Antibody recognition of a charged helix and its neighbouring loop

A surface that mixes charged and nonpolar groups poses a chemical problem: a binder must cover the nonpolar patches while compensating any charges it takes out of water. The site examined here, on a bacterial 4-oxalocrotonate tautomerase-like domain-containing protein, combined a largely acidic helical face with a loop of tryptophan, proline, glycine and arginine. All structures and binding effects described here were computed, and none was measured experimentally.

Target sequence: MPHIIVKLWPGRSDEQKIALADKMAEAMTEIMGTPDKNISVSFEEVAKEDWTEEVYNTDILAKESLLYKKPGY

Starting antibody variable domains: VH: QVQLVQSGAEVKKPGASVKVSCKASGYTLDKGQINWMRQAPGQGLEWMGWINETDREATYADKFQGRVTFTLDTSISTAYMELSRLRSDDTAVYYCARDLKEKDTYEDRKQIWGQGTLVTVSS VL: DVVMTQSPLSLPVTLGQPASISCRSSQSLQLSSGISLIHWYLQKPGQSPQLLIYLGTRRASGVPDRFSGSGSGTDFTLKISRVEAEDVGVYYCMQALQVPYTFGQGTKLEIK

Structure prediction before any mutation:
């Protein structure tokens, strides 16, 4: 029952988000064998000025041991 | 009222550059994307690319890569499109367009377009 | 690039009668979710284009319910159930699956 949460800055179009969500679900089906009906994807926009506190400190820095792909910043 | 108001018509010679402005009124250019399109006389619409308002990153259609630059001046709520090394087949009406999104959902879509800017390239 | 082919290119219609405009893409625009990344625009004479239908089937804000979009895979249709004088103009489909976004050639709707 995987749920993918993409946190990002605002400004991406609905068609970009919808296309990306479809590709993410497709990748999970191909690589992990997860049935499509069990996959969900949401997008959570975070203001640029809030990124460090709401995302970097909490989800990246504080959870470094959980990262399978690290940022270059 | 929310509007995109573009700069006036321009006449240019081949080899010159043109810079078209697109000013937003009633809205701040900080959380969306500005798309640029053009339409040659009697022809269809052509997508040129967009600029993301948050990170100021632009995406260009390949045929314009290297000749077009999109910029944004948020202090005056204005987007710009500059096209260089103009040719006669760049004669077109140039449009800016943007989604108006008041909620974080993809329902109830509303999109506004500028009135268009005629650029004529002739000797 | 994804090629969008519209038909017909010219569409004379009697007031009050239905109209149908076809658009075919060179590759599928339909995602596994069932959503199709295609939009429909109307450009009235002397005006900028306006969004009519987005994501294949959804009406943009303020668009009358006589406009509907349908289709799947590579074949898409815009329907007007009863044509009114204000519907005159050029209709464009546009794919939004991948950059560069591309438009069909346009269908000019006229009242005969």
């Amino acid at each position: 029952m995987p749920h993918i949460i993409v946190k990002l800055w605002p400004g991406r179009s609905d068609e970009q988000k919808i296309a990306l969500a479809d590709k993410m679900a497709e990748a999970m089906t191909e690589i992990m064998g997860t049935p499509d009906k069990n996959i969900s994807v949401s997008f959570e926009e975070v203001a640029k000025e809030d990124w460090t506190e709401e995302v970097y400190n909490t989800d990246i820095l504080a959870k470094e041991s959980l990262l399978y792909k690290k940022p270059g910043y | 009222q929310v509007q995109l108001v573009q700069s006036g018509a321009e006449v240019k010679k081949p080899g010159a550059s043109v810079k078209v402005s697109c000013k937003a009124s009633g809205y701040t250019l900080d959380k969306g994307q500005i798309n640029w399109m053009r339409q040659a006389p009697g022809q269809g619409l052509e997508w040129m690319g967009w600029i993301n308002e948050t990170d100021r990153e632009a995406t260009y259609a390949d045929k314009f890569q290297g000749r077009v630059t999109f910029t944004l001046d948020t202090s005056i709520s204005t987007a710009y499109m500059e096209l260089s090394r103009l040719r006669s087949d760049d004669t077109a009406v140039y449009y800016c367009a943007r989604d108006l999104k008041e909620k974080d959902t993809y329902e109830d879509r509303k999109q506004i377009w500028g009135q268009g800017t005629l650029v004529t390239v002739s000797s | 690039d994804v090629v969008m082919t519209q038909s017909p290119l010219s569409l004379p219609v009697t007031l009050g009668q239905p109209a149908s405009i076809s658009c075919r893409s060179s590759q599928s625009l339909q995602l596994s979710s069932g959503i199709s990344l295609i939009h429909w625009y109307l450009q009235k004479p002397g005006q900028s284009p306006q969004l009519l239908i987005y994501l294949g089937t959804r009406r943009a804000s303020g668009v009358p319910d006589r406009f509907s979009g349908s289709g799947s895979g590579t074949d898409f249709t815009l329907k007007i159930s009863r044509v009114e004088a204000e519907d005159v103009g050029v209709y464009y489909c546009m794919q939004a699956l991948q950059v560069p976004y591309t438009f069909g050639q346009g269908t000019k709707l006229e009242i005969k």

Residues were numbered sequentially along each chain. Initially, the first two heavy-chain binding loops met the target loop at Trp9, Pro10 and Arg12, while heavy-chain Lys101 and Arg109 formed salt bridges with Asp14 and Glu15 of the target helix. The light chain covered target Glu15, Ile18 and Asp22. Each variant was made from, and compared with, the best design so far, termed the reference.

(1) Heavy-chain p.Lys31Ala was predicted to be harmless, though it brought no gain and was not retained. The lysine had rested against target Pro10, whereas alanine only grazed Pro10 and Gly11. The long side chain therefore seemed to contribute little.

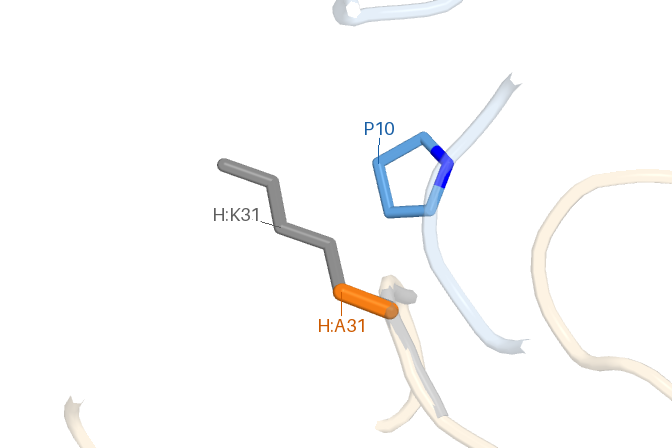
Heavy-chain p.Lys31Ala beside target Pro10, with the old side chain in gray, the new one in orange and the target in blue. The close-ups each come from a single predicted structure, whose polar contacts are dashed; the text counts only contacts that most of the models share.

(2) Heavy-chain p.Asn52Tyr was predicted to strengthen binding, and this variant became the reference. Asparagine had scarcely reached the target loop. Tyrosine lay against target Gly11, Arg12 and Gln16 and hydrogen-bonded to Gln16, while heavy-chain Gln33 gained a bond to the Gly11 backbone. The larger side chain probably filled underused space, outweighing a lost contact between heavy-chain Thr54 and target Lys48.

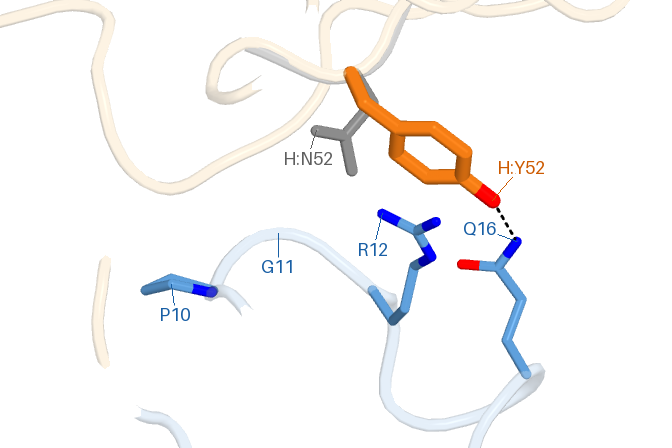
Heavy-chain p.Asn52Tyr with target Pro10, Gly11, Arg12 and Gln16.

(3) Heavy-chain p.Tyr52Glu/light-chain p.Leu31His left predicted affinity about level, and the reference stood. Glutamate formed a salt bridge with target Arg12 but gave up the tyrosine's contacts with Gly11 and Gln16. Histidine preserved the leucine's packing against target Ile18 and Asp22 and added hydrogen bonds to the Ile18 backbone and to Asp22. Gains and losses may have cancelled, although the two changes could not be separated.

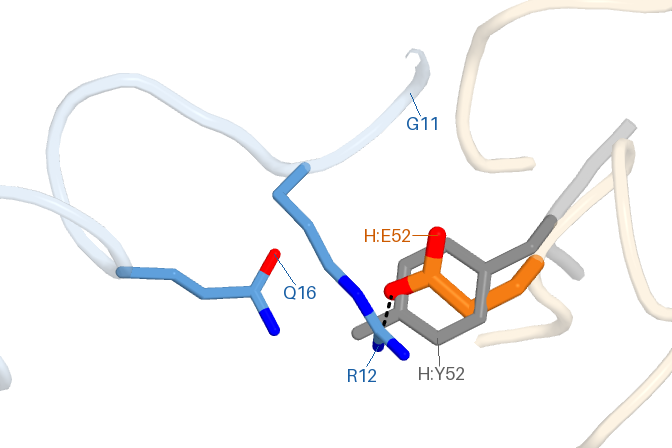
Heavy-chain p.Tyr52Glu with target Gly11, Arg12 and Gln16.

(4) With light-chain p.Tyr101Thr, predicted affinity fell, and the change was discarded. The tyrosine, in the third binding loop, had only brushed target Glu15 and Gln16, and threonine made no lasting contact. Heavy-chain Thr54 also shifted its packing from target Pro10 to Lys48. The ring may have supported the interface indirectly, since its slight contacts hardly explained the loss.

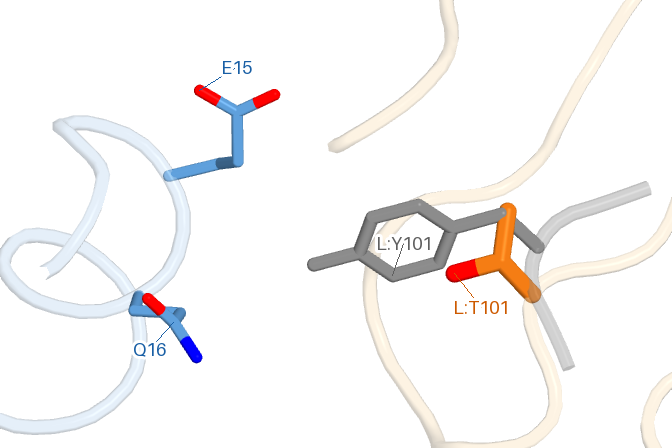
Light-chain p.Tyr101Thr near target Glu15 and Gln16.

(5) Light-chain p.Ile35Val made little difference to predicted binding and was not kept. Removing one carbon loosened the contact with target Ile18, while light-chain Leu55 gained contact with target Glu15. This part of the nonpolar patch apparently tolerated a small loss of volume.

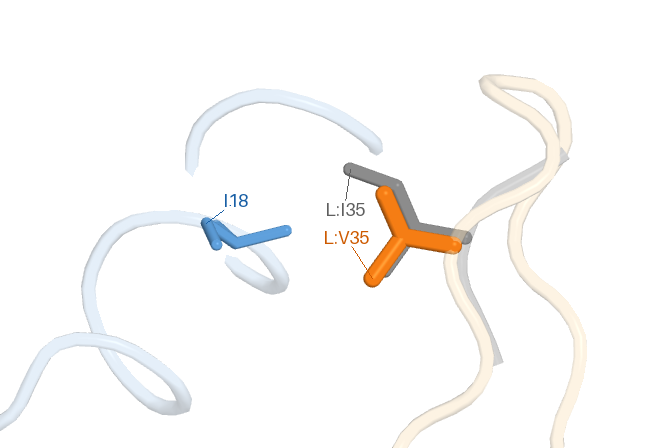
Light-chain p.Ile35Val beside target Ile18.

(6) Heavy-chain p.Thr54Tyr was predicted to be neutral, leaving the reference in place. Tyrosine still lay against target Trp9 and Pro10, and it also packed against Lys48 and bonded to its backbone. However, the threonine's hydrogen bond to the Pro10 backbone disappeared, as did bonds from heavy-chain Gln33 to target Gly11 and Gln16. These losses perhaps offset the added surface.

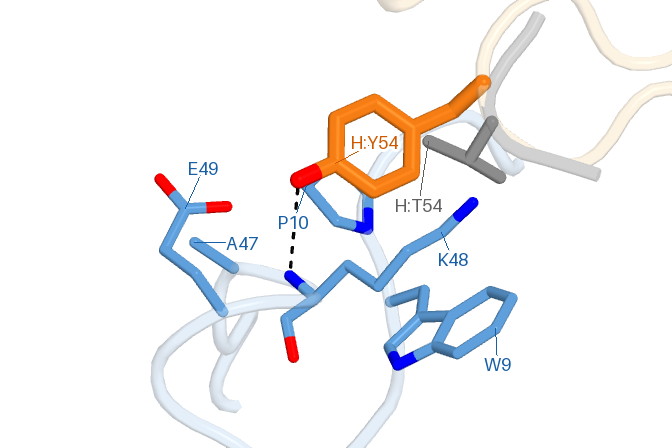
Heavy-chain p.Thr54Tyr with target Trp9, Pro10 and Ala47 through Glu49.

(7) Light-chain p.Leu37Lys was predicted to weaken binding greatly and was rejected. Leucine had sat against Glu15, Ile18 and Ala19 of the target helix. The variant could not be placed reliably on the target, so its contacts were unknown. Despite the nearby glutamate, burying a charged amine in this closely packed spot was probably costly.

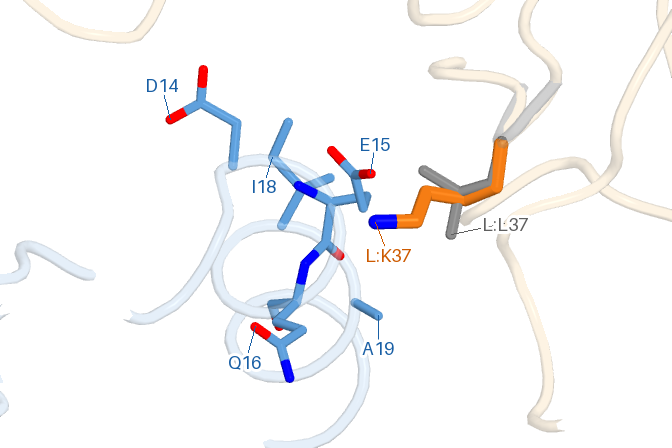
Light-chain p.Leu37Lys superimposed on the reference pose, with target Asp14, Glu15, Gln16, Ile18 and Ala19.

(8) Predicted affinity held steady with light-chain p.Leu55Phe, which was not adopted. Leucine had contacted target Ile18, and phenylalanine extended to Asp14 and Glu15 as well. Meanwhile, heavy-chain Asp99 approached the like-charged target Glu15, and heavy-chain Gln33 lost hydrogen bonds. Covering acidic residues with a nonpolar ring seemed to offer no net benefit.

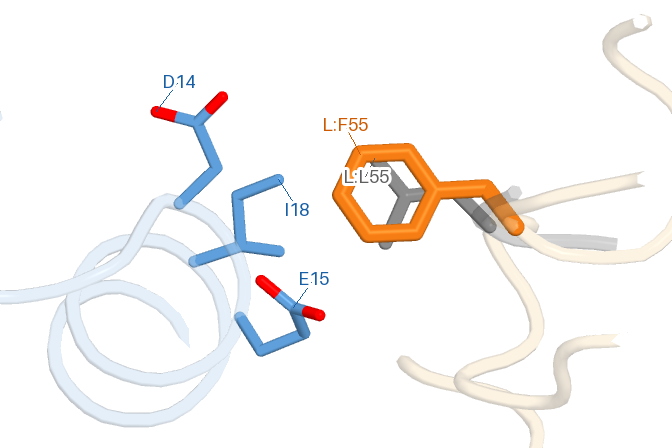
Light-chain p.Leu55Phe with target Asp14, Glu15 and Ile18.

(9) Light-chain p.Ser32Leu/p.Leu37Trp was predicted to be severely harmful and was dropped. No dependable model of the complex emerged. The first change removed a hydroxyl suited to hydrogen bonding with target Asp22, and the second put a bulky indole where leucine had fitted against Glu15, Ile18 and Ala19. Either or both could have been responsible.

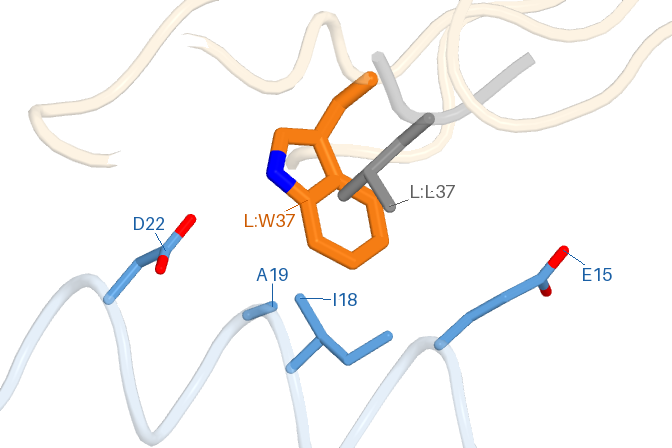
Light-chain p.Leu37Trp with target Glu15, Ile18, Ala19 and Asp22.

(10) After heavy-chain p.Gly32Pro, predicted affinity fell sharply, so glycine stayed. It had made only marginal contact with target Gly11, and the variant's binding geometry was uncertain. Proline restricts the backbone and lacks an amide hydrogen, so distortion of the first heavy-chain loop was a likelier cause than lost contact.

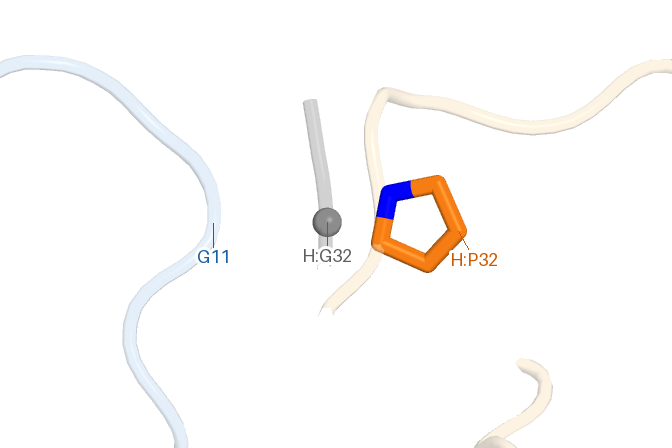
Heavy-chain p.Gly32Pro near target Gly11.

(11) Heavy-chain p.Thr54Val/p.Glu57Ile was predicted to be helpful, and both changes entered the reference. Valine, similar in shape to threonine but nonpolar, packed against target Trp9, Pro10 and Lys48 without the former hydrogen bonds. Heavy-chain Tyr52 exchanged its bond to target Gln16 for bonds to the Trp9 and Pro10 backbone, suggesting a better fit against the loop. Neither residue at heavy-chain position 57 touched the target consistently, but an indirect contribution could not be excluded.

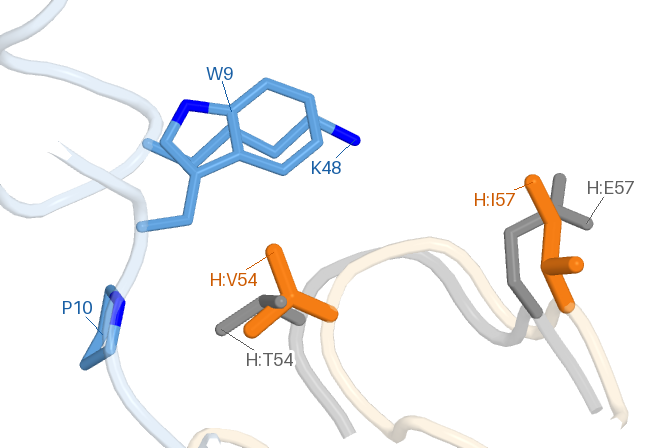
Heavy-chain p.Thr54Val/p.Glu57Ile with target Trp9, Pro10 and Lys48.

(12) With light-chain p.Leu31Val, predicted affinity rose, and the variant replaced the reference. Valine retained the leucine's contacts with target Ile18 and Asp22, while neighbouring light-chain Ser32 gained a hydrogen bond to target Asp36. The shorter side chain may have let the loop settle within reach of this second carboxylate.

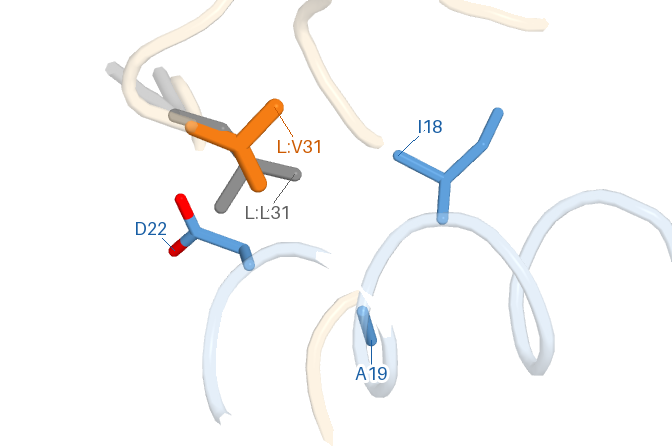
Light-chain p.Leu31Val with target Ile18, Ala19 and Asp22.

(13) Heavy-chain p.Gln33Tyr/p.Tyr52Gln was predicted to weaken binding drastically and was set aside. At position 33, hydrogen bonds to target Arg12 and Gln16 gave way to packing against Ser13. Glutamine at position 52 engaged target Arg12 but lacked the tyrosine's bonds to the Trp9 and Pro10 backbone. The two side chains thus appeared not to be interchangeable, although neither change was tested alone.

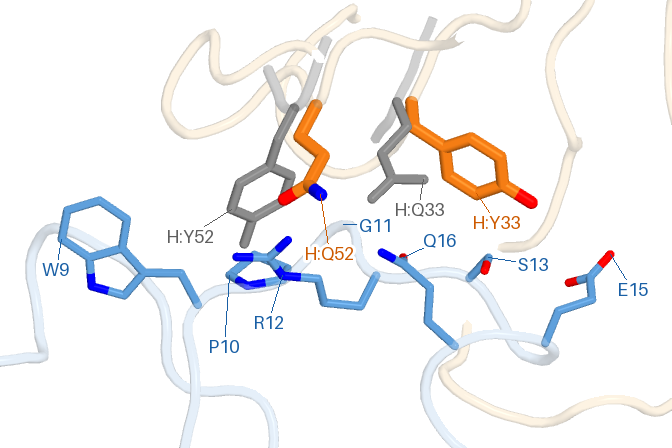
Heavy-chain p.Gln33Tyr/p.Tyr52Gln with target Trp9 through Ser13, Glu15 and Gln16.

(14) Heavy-chain p.Tyr52Asn/p.Tyr106Arg was predicted to be harmful, and the reference was kept. The restored asparagine merely skimmed target Pro10, Gly11 and Arg12, forfeiting the tyrosine's packing and hydrogen bonds. Arginine at position 106 lay against target Asp14, as its predecessor had, without forming a salt bridge. Variant 2 pointed to position 52 as the likelier source of the loss.

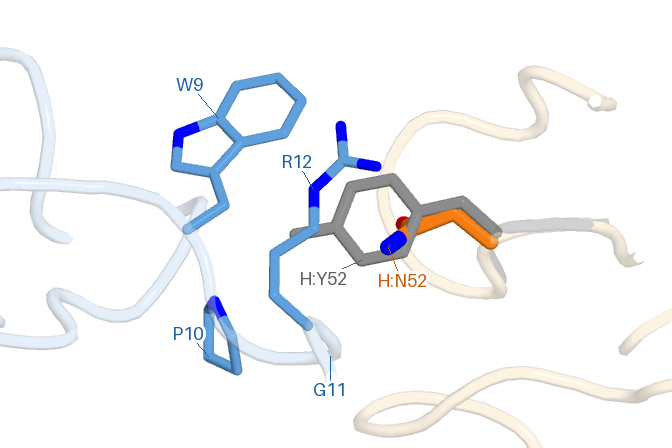
Heavy-chain p.Tyr52Asn with target Trp9, Pro10, Gly11 and Arg12.

(15) Light-chain p.His39Arg left predicted affinity essentially unchanged and was not carried forward. A hydrogen bond to target Glu15 became a salt bridge, and heavy-chain Arg109 gained a bridge to target Asp14. Against this, heavy-chain Asp99 came close to target Glu15, and light-chain Ser32 lost its bond to target Asp36. These costs, together with that of dehydrating charges, may have absorbed the gain.

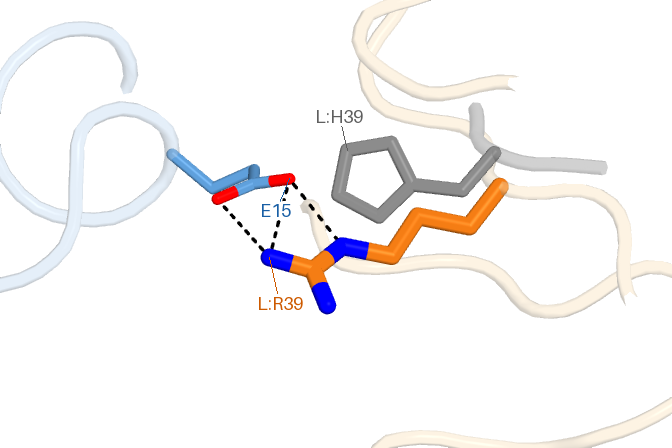
Light-chain p.His39Arg beside target Glu15.

The best design overall was variant 12, carrying heavy-chain p.Asn52Tyr/p.Thr54Val/p.Glu57Ile and light-chain p.Leu31Val. Its interface was modelled with confidence, and its predicted binding was far stronger than that of the starting antibody.

Final sequence: VH: QVQLVQSGAEVKKPGASVKVSCKASGYTLDKGQINWMRQAPGQGLEWMGWIYEVDRIATYADKFQGRVTFTLDTSISTAYMELSRLRSDDTAVYYCARDLKEKDTYEDRKQIWGQGTLVTVSS VL: DVVMTQSPLSLPVTLGQPASISCRSSQSLQVSSGISLIHWYLQKPGQSPQLLIYLGTRRASGVPDRFSGSGSGTDFTLKISRVEAEDVGVYYCMQALQVPYTFGQGTKLEIK

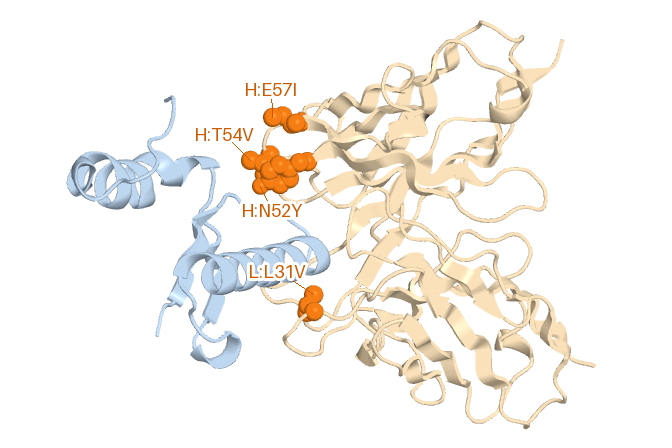
The final complex, with the target in pale blue, the antibody in pale orange and side chains that differ from the start as orange spheres.

Against the target loop, the predictions favored tyrosine at heavy-chain position 52, where it combined broad packing with hydrogen bonds to the target backbone. Beside it, heavy-chain Gln33 provided a polar partner for target Arg12 and Gln16, and heavy-chain Trp50 covered Gln16. A compact nonpolar residue at heavy-chain position 54 suited target Trp9 and Lys48, although valine was assessed only together with isoleucine at position 57.

Along the helix, the predictions favored modestly sized aliphatic side chains around target Ile18, notably light-chain Val31 and Leu37, with some latitude at light-chain positions 35 and 55. Polar partners met the surrounding acids: heavy-chain Lys101 at target Asp14, heavy-chain Arg109 and light-chain His39 at target Glu15, and light-chain Ser32 at target Asp22 and Asp36.

The predictions argued against lysine at light-chain position 37, threonine in place of light-chain Tyr101 and proline at heavy-chain position 32. They also disfavored enlarging light-chain positions 32 and 37 together and exchanging heavy-chain Gln33 and Tyr52. Extra salt bridges or aromatic surface brought no predicted advantage where existing hydrogen bonds were lost alongside them.